Nanobody edits against a RelE/ParE family toxin

The target is a type II toxin-antitoxin system RelE/ParE family toxin from Pseudomonadota.

Target sequence: MRIVRTTLFERSLRKLGASAADLEKLEADIAANPDAGDVIQGLRGARKARFSMAGRGKSGGGRAIYVLVVKKDVAYLLLAYSKKDQADLSPAQRKLLVEIVKELTDG

Starting nanobody, numbered sequentially along the chain: QVQLQESGGGLVQAGGSLRLSCAASGNLLLLFPTGWYRQAPGKEREFVAAIDADGNTKYADSVKGRFTISRDNAKNTVYLQMNSLKPEDTAVYYCASANRVYWGQGTQVTVSS

Predicted complex (target, then binder):
Amino acid sequence: MRIVRTTLFERSLRKLGASAADLEKLEADIAANPDAGDVIQGLRGARKARFSMAGRGKSGGGRAIYVLVVKKDVAYLLLAYSKKDQADLSPAQRKLLVEIVKELTDG
Amino acid sequence: QVQLQESGGGLVQAGGSLRLSCAASGNLLLLFPTGWYRQAPGKEREFVAAIDADGNTKYADSVKGRFTISRDNAKNTVYLQMNSLKPEDTAVYYCASANRVYWGQGTQVTVSS
Repeated sequence: MRIVRTTLFERSLRKLGASAADLEKLEADIAANPDAGDVIQGLRGARKARFSMAGRGKSGGGRAIYVLVVKKDVAYLLLAYSKKDQADLSPAQRKLLVEIVKELTDG
Repeated sequence: QVQLQESGGGLVQAGGSLRLSCAASGNLLLLFPTGWYRQAPGKEREFVAAIDADGNTKYADSVKGRFTISRDNAKNTVYLQMNSLKPEDTAVYYCASANRVYWGQGTQVTVSS
């Protein structure tokens, strides 16, 4: 299983303050179970699942959500967000993610 | 369907210049870093240069100062400007994206002495 990060995902992780060690652990967990989490309705097979990050300061490790899609033995990491920042994907994010998944999975 | 199409290869004398183009389908260049690899006869494919969506670049030591990678988002195209070409730059040049998940067909560059 190859894991490929989109530019959007990389920007999300920087915004969340994830460390290199956080990313390494996340990718190992995804490689071990790429079907984890829930299918997101309307996003053409994309899934979301929880992951933990090392804390940013004294709040203890943060919990975040990652969004991915799997196609042809490649896991595409599309976006990450914190539930502190939003309860779920925004309508704008959903629209963007649909277009990204369509490009990755369609001809 | 994701596609990458190289162009601009050819025969050039040592010291000369060529510009390679990699046209990408869809929004591929906005989604992933894209770059160039090359393979000379009898050798393994090697990294040459890459550019990400933010414009950050990376180069192999062997081409630093001679090659420049750039991008044109409006044309969804990545360019490799190759200056001060040497016979050892002779190779098939491949465009690749998304951590080498997507590849073009390659374009031949031949540098004569």

All structures and outcomes here are computed, with each verdict resting on a model's score for the predicted interface rather than on an experiment.

The first variant, N27H+R100Q, is a better predicted binder than the starting design. In the nanobody's CDR1, His27 keeps the hydrogen bonds that asparagine makes to target Glu103 and also rests against that residue. In CDR3, Gln100 gives up a backbone hydrogen bond to target Arg2, but removing a positive charge beside that arginine may compensate. Either edit could be responsible, and both enter the incumbent, the best design so far.

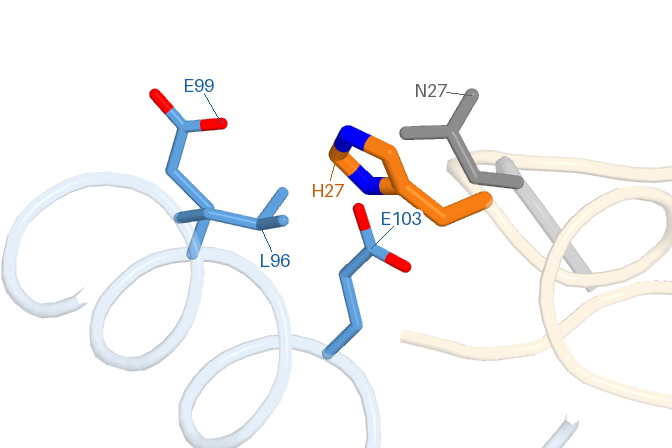
N27H near target Leu96, Glu99 and Glu103, with the old side chain gray, the new one orange and target residues blue. Here and below, any dashes link polar atoms that lie close in one sampled model; the description keeps to bonds found in a majority of the models.

With V101L, predicted binding is weaker than the incumbent's. Leucine keeps valine's contacts with target Arg2 and Val74 and reaches Tyr76 too, but binder Leu30 loses a backbone hydrogen bond to target Thr7. That loss may outweigh the extra packing, and the edit is set aside.

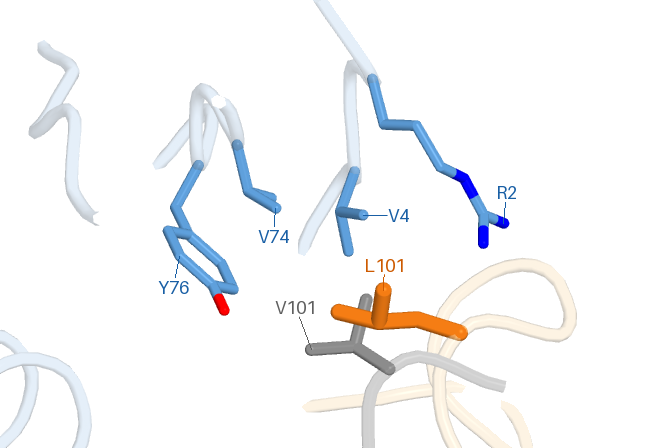
V101L with target Arg2, Val4, Val74 and Tyr76.

L30R is computed to be unfavorable. Arginine trades the backbone hydrogen bond to target Thr7 for a salt bridge to target Glu103. The nanobody shifts and, despite new contacts elsewhere, its His27 loses hold of Glu103, so the bridge seems to displace useful interactions.

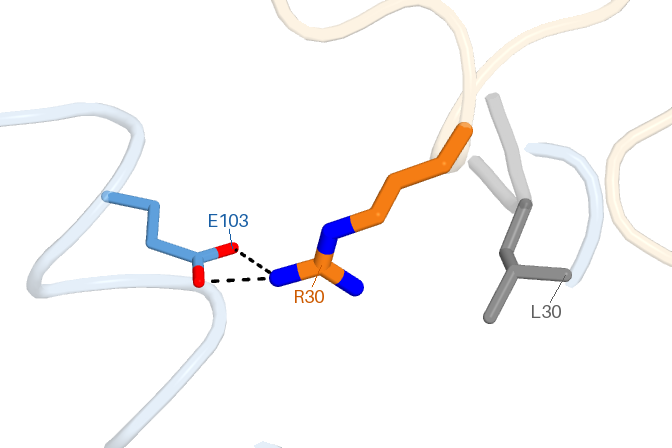
L30R with target Glu103.

L30V+A98G is inferior by the score. Val30 has no lasting contact with the target, while Gly98, like alanine, only grazes target Val4. Again the nanobody moves and its His27 parts from target Glu103, suggesting that Leu30 helps position CDR1, although the glycine could also contribute.

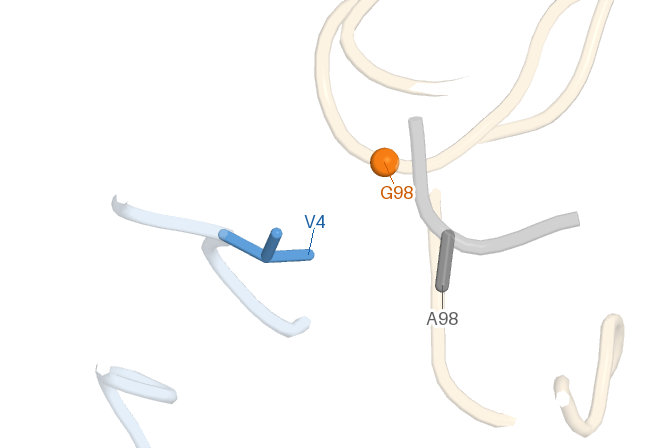
A98G with target Val4.

For L31K+A53H, predicted affinity is far lower, and the model cannot place the nanobody reliably. In the incumbent, Leu31 lies against target Thr6 and Ile100 and hydrogen bonds through its backbone to Thr7, which Ala53 of CDR2 also touches. A charge beside Ile100 or a ring crowding Thr7 could each be disruptive.

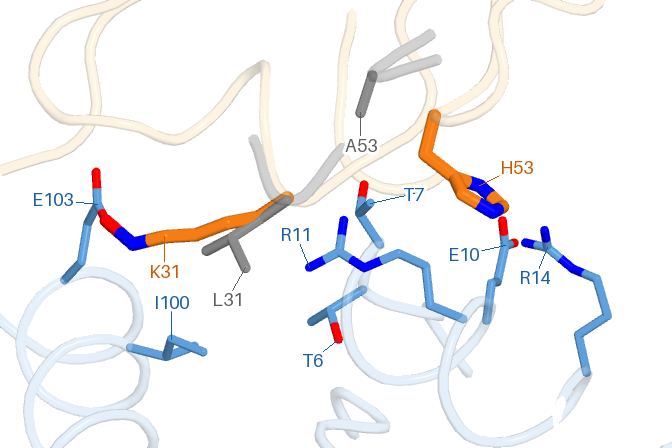
L31K+A53H with target Thr6, Thr7, Arg11, Ile100 and nearby residues.

G26N+A53Y is a much poorer predicted binder, with no trustworthy binding geometry to inspect. Binder Gly26 only brushes target Glu103, whereas Ala53 sits against target Thr7. A second ring at position 53 faring badly hints at limited room, but neither variant isolates that edit.

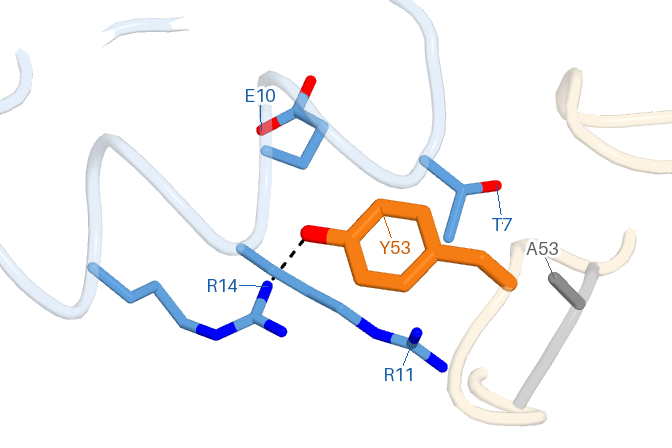
A53Y with target Thr7, Glu10, Arg11 and Arg14.

F32H+A98L is computed to be strongly unfavorable and leaves the placement uncertain. Binder Phe32 nestles among target Val4, Arg5, Thr6, Tyr76 and Leu104, a largely nonpolar surface that probably suits histidine less well. Leucine at position 98 might also crowd target Val4. The incumbent stays.

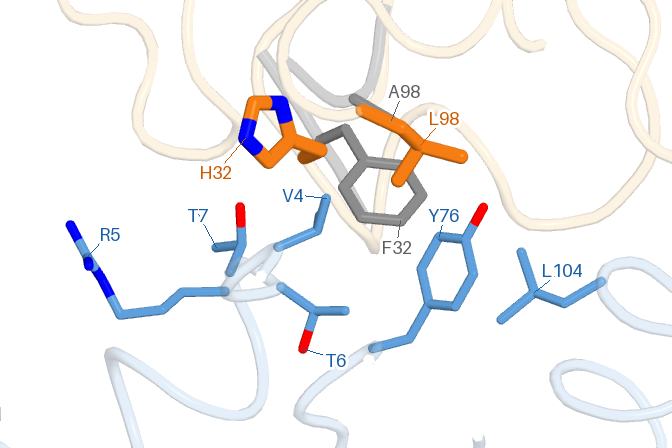
F32H+A98L with target Val4, Arg5, Thr6, Thr7, Tyr76 and Leu104.

N99D makes predicted binding stronger. Where asparagine leans on target Val4, aspartate forms a backbone hydrogen bond with target Arg2, though binder Val101 loses touch with that arginine. A negative charge plausibly suits a target strand bearing Arg2 and Arg5. The edit joins the incumbent.

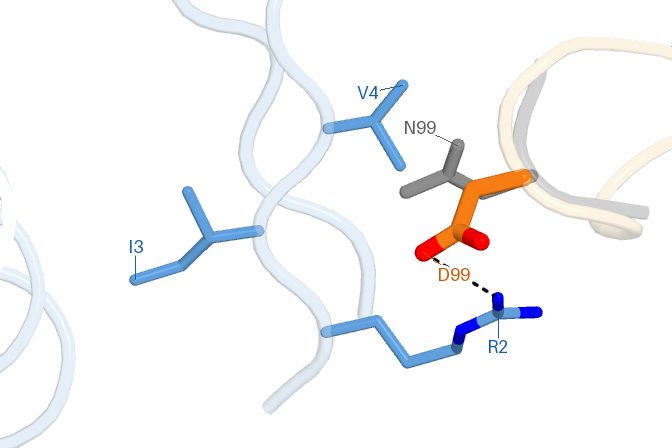
N99D with target Arg2, Ile3 and Val4.

L31Y+A98L is far inferior by the score. No dependable complex emerges, so contacts cannot show why. Both edits add bulk, one where binder Leu31 meets target Thr6 and Ile100, the other beside target Val4, and either could spoil the fit.

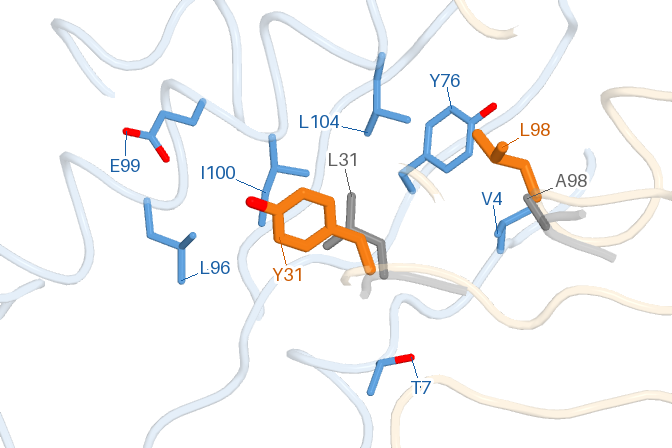
L31Y+A98L with target Val4, Thr7, Tyr76, Ile100 and nearby residues.

H27N+Q100R, which restores two starting residues, lowers predicted affinity. Asn27 retains only the backbone hydrogen bond to target Glu103, and Arg100 brings its positive charge close to target Arg2. A salt bridge gained between binder Asp54 and target Arg14 apparently does not make up the difference, so His27 and Gln100 remain.

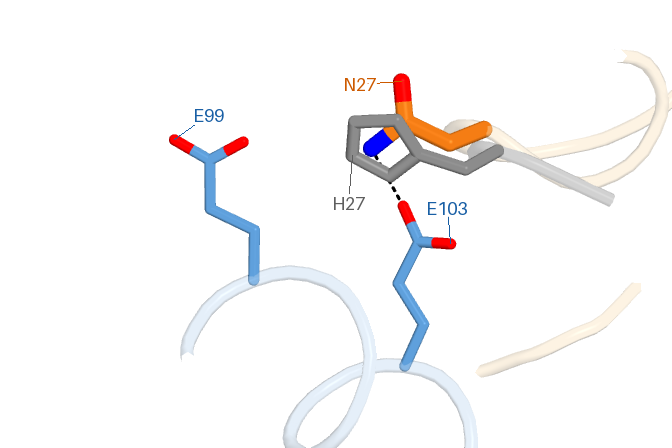
H27N with target Glu99 and Glu103.

Predicted binding is much weaker with L30F+Q100R, and the nanobody's position is unresolved. The incumbent's Leu30 and Gln100 make only glancing contact with target Thr7 and Arg2, respectively. Charge repulsion at Arg2 and a distorted CDR1 are possible causes.

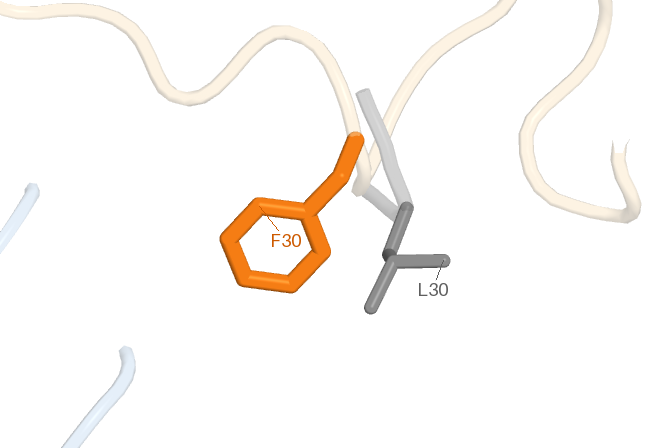
L30F, with no target residue close enough to be drawn.

G26R leaves predicted affinity essentially unchanged. Unlike glycine, which scarcely reaches target Glu103, arginine forms a backbone hydrogen bond to it and a salt bridge to target Glu99. Binder His27 and Tyr102 also gain contacts with target Glu99 and Leu104. The cost of ordering and desolvating a long charged side chain may cancel these gains, and the incumbent is kept.

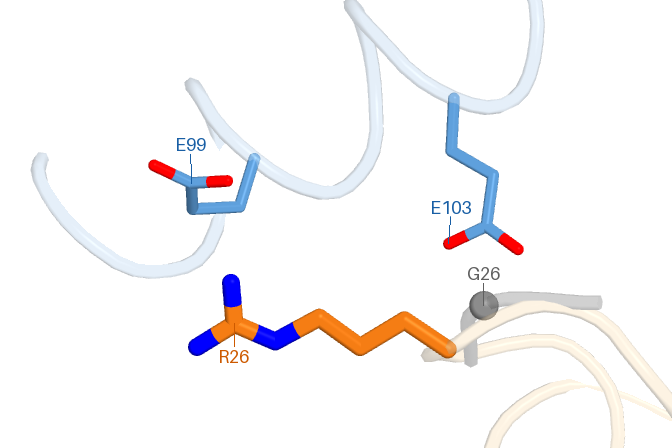
G26R with target Glu99 and Glu103.

G26R+V101L is superior by the score and becomes the incumbent. Leu101 touches target Arg2, Val74 and Tyr76, where valine reaches only Val74. Arg26 now merely skims the target glutamates, but binder Val2 and Ser25 hydrogen bond to Glu103, and Val2 meets target Leu104. Since G26R alone is neutral and V101L is unfavorable in an earlier design, the leucine's benefit appears to depend on the surrounding sequence.

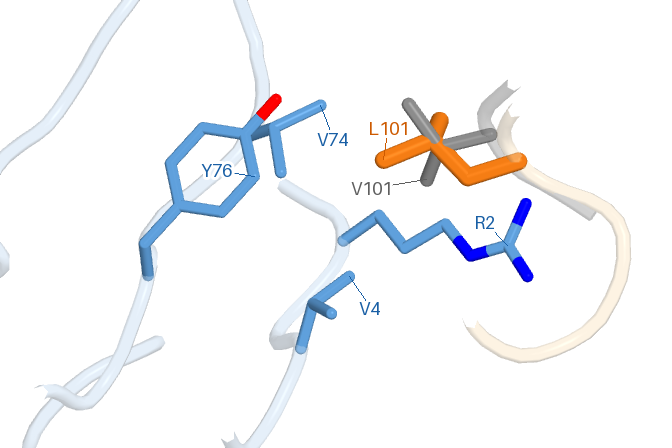
V101L with target Arg2, Val4, Val74 and Tyr76.

L31N+L101M is a far poorer predicted binder, for which the model settles on no reliable arrangement. Asparagine puts a small polar group where leucine covers target Ile100, and the more flexible methionine replaces the leucine against target Val74. Lost nonpolar packing is a reasonable guess, though the edits cannot be separated.

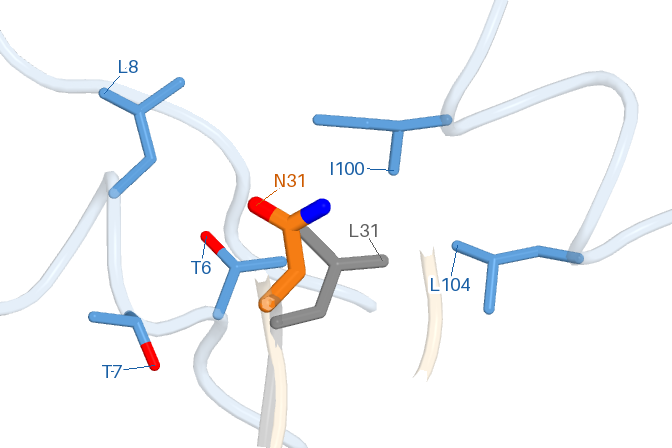
L31N with target Thr6, Thr7, Leu8, Ile100 and Leu104.

With L31Y+P33S, predicted affinity is higher, and both edits are carried forward. Tyr31 keeps the backbone-to-backbone hydrogen bond with target Thr7 and lies against Ile100 and Glu103. Ser33 lightly touches Thr7, whereas proline has no stable contact. The nanobody shifts, bringing its Asp52 and Asp54 onto Thr7 and giving Ala53 a backbone hydrogen bond there, while Val2 and Ser25 let go of the target. Removing proline may let the loop accommodate the ring. Tyrosine is evidently acceptable here, which casts suspicion on A98L in the earlier pairing, although the backgrounds differ.

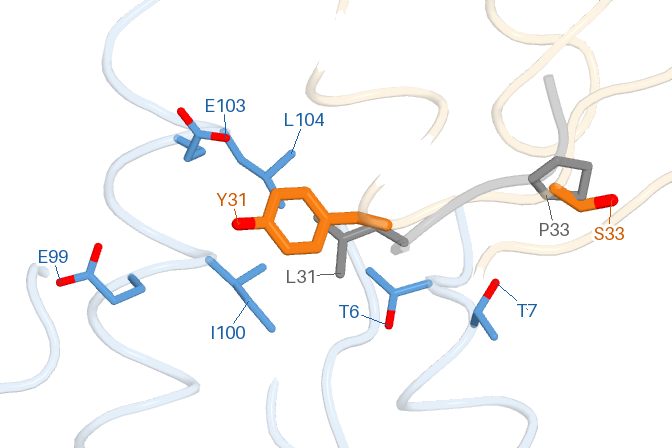
L31Y+P33S with target Thr6, Thr7, Glu99, Ile100, Glu103 and Leu104.

N56Y+A98P is computed to be unfavorable. Tyr56 finds no steady partner, where asparagine brushes target Arg14. Pro98 presses against target Val4, but binder Asp99 loses its own contact with Val4 and its hydrogen bond to the target's Arg5 backbone. Binder Tyr102 also loses a hydrogen bond to target Lys72, so proline may be bending CDR3 out of position.

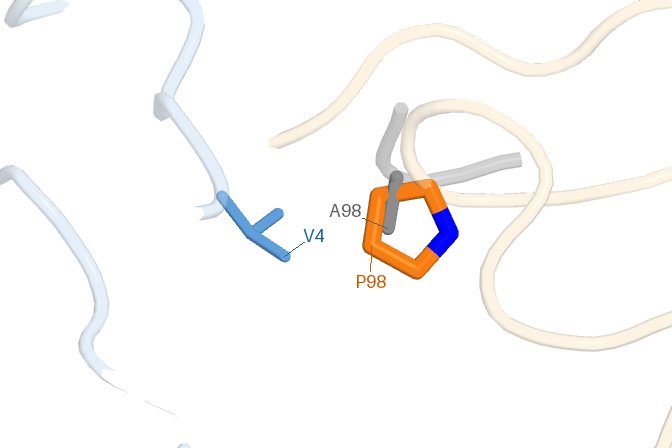
A98P with target Val4.

The best design overall is therefore G26R+N27H+L31Y+P33S+N99D+R100Q+V101L, a far better predicted binder than the start.

Final sequence: QVQLQESGGGLVQAGGSLRLSCAASRHLLLYFSTGWYRQAPGKEREFVAAIDADGNTKYADSVKGRFTISRDNAKNTVYLQMNSLKPEDTAVYYCASADQLYWGQGTQVTVSS

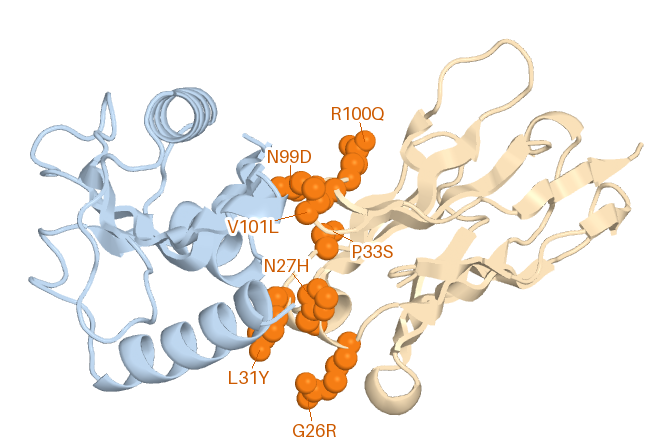
The final complex, with the target pale blue, the binder pale orange and side chains that differ from the start as orange spheres.

For this target, the predictions favor large, mostly nonpolar side chains at the center of CDR1. Binder Phe32 covers the patch around target Val4, Tyr76 and Leu104, while position 31, as leucine or as tyrosine alongside Ser33, covers Ile100 and bonds through its backbone to Thr7. In CDR2 they favor keeping a small Ala53 against target Thr7, with the acidic Asp54 paired to Arg11.

Around that center they favor complementary charges. In the final model, binder Asp99 forms a salt bridge with target Arg5 despite the nearby Glu10, and binder Arg26 pairs with target Glu103. His27 with a neutral Gln100 is preferred to the starting pair. Binder Leu101 supplies nonpolar contact with target Arg2, Val4 and Val74 in this background, and Tyr102 hydrogen bonds to target Lys72.

The predictions argue against replacing binder Leu30. On the less certain evidence of paired edits, they also disfavor lysine or asparagine at 31, histidine at 32, rings at 53, replacements for Ala98 and arginine at 100.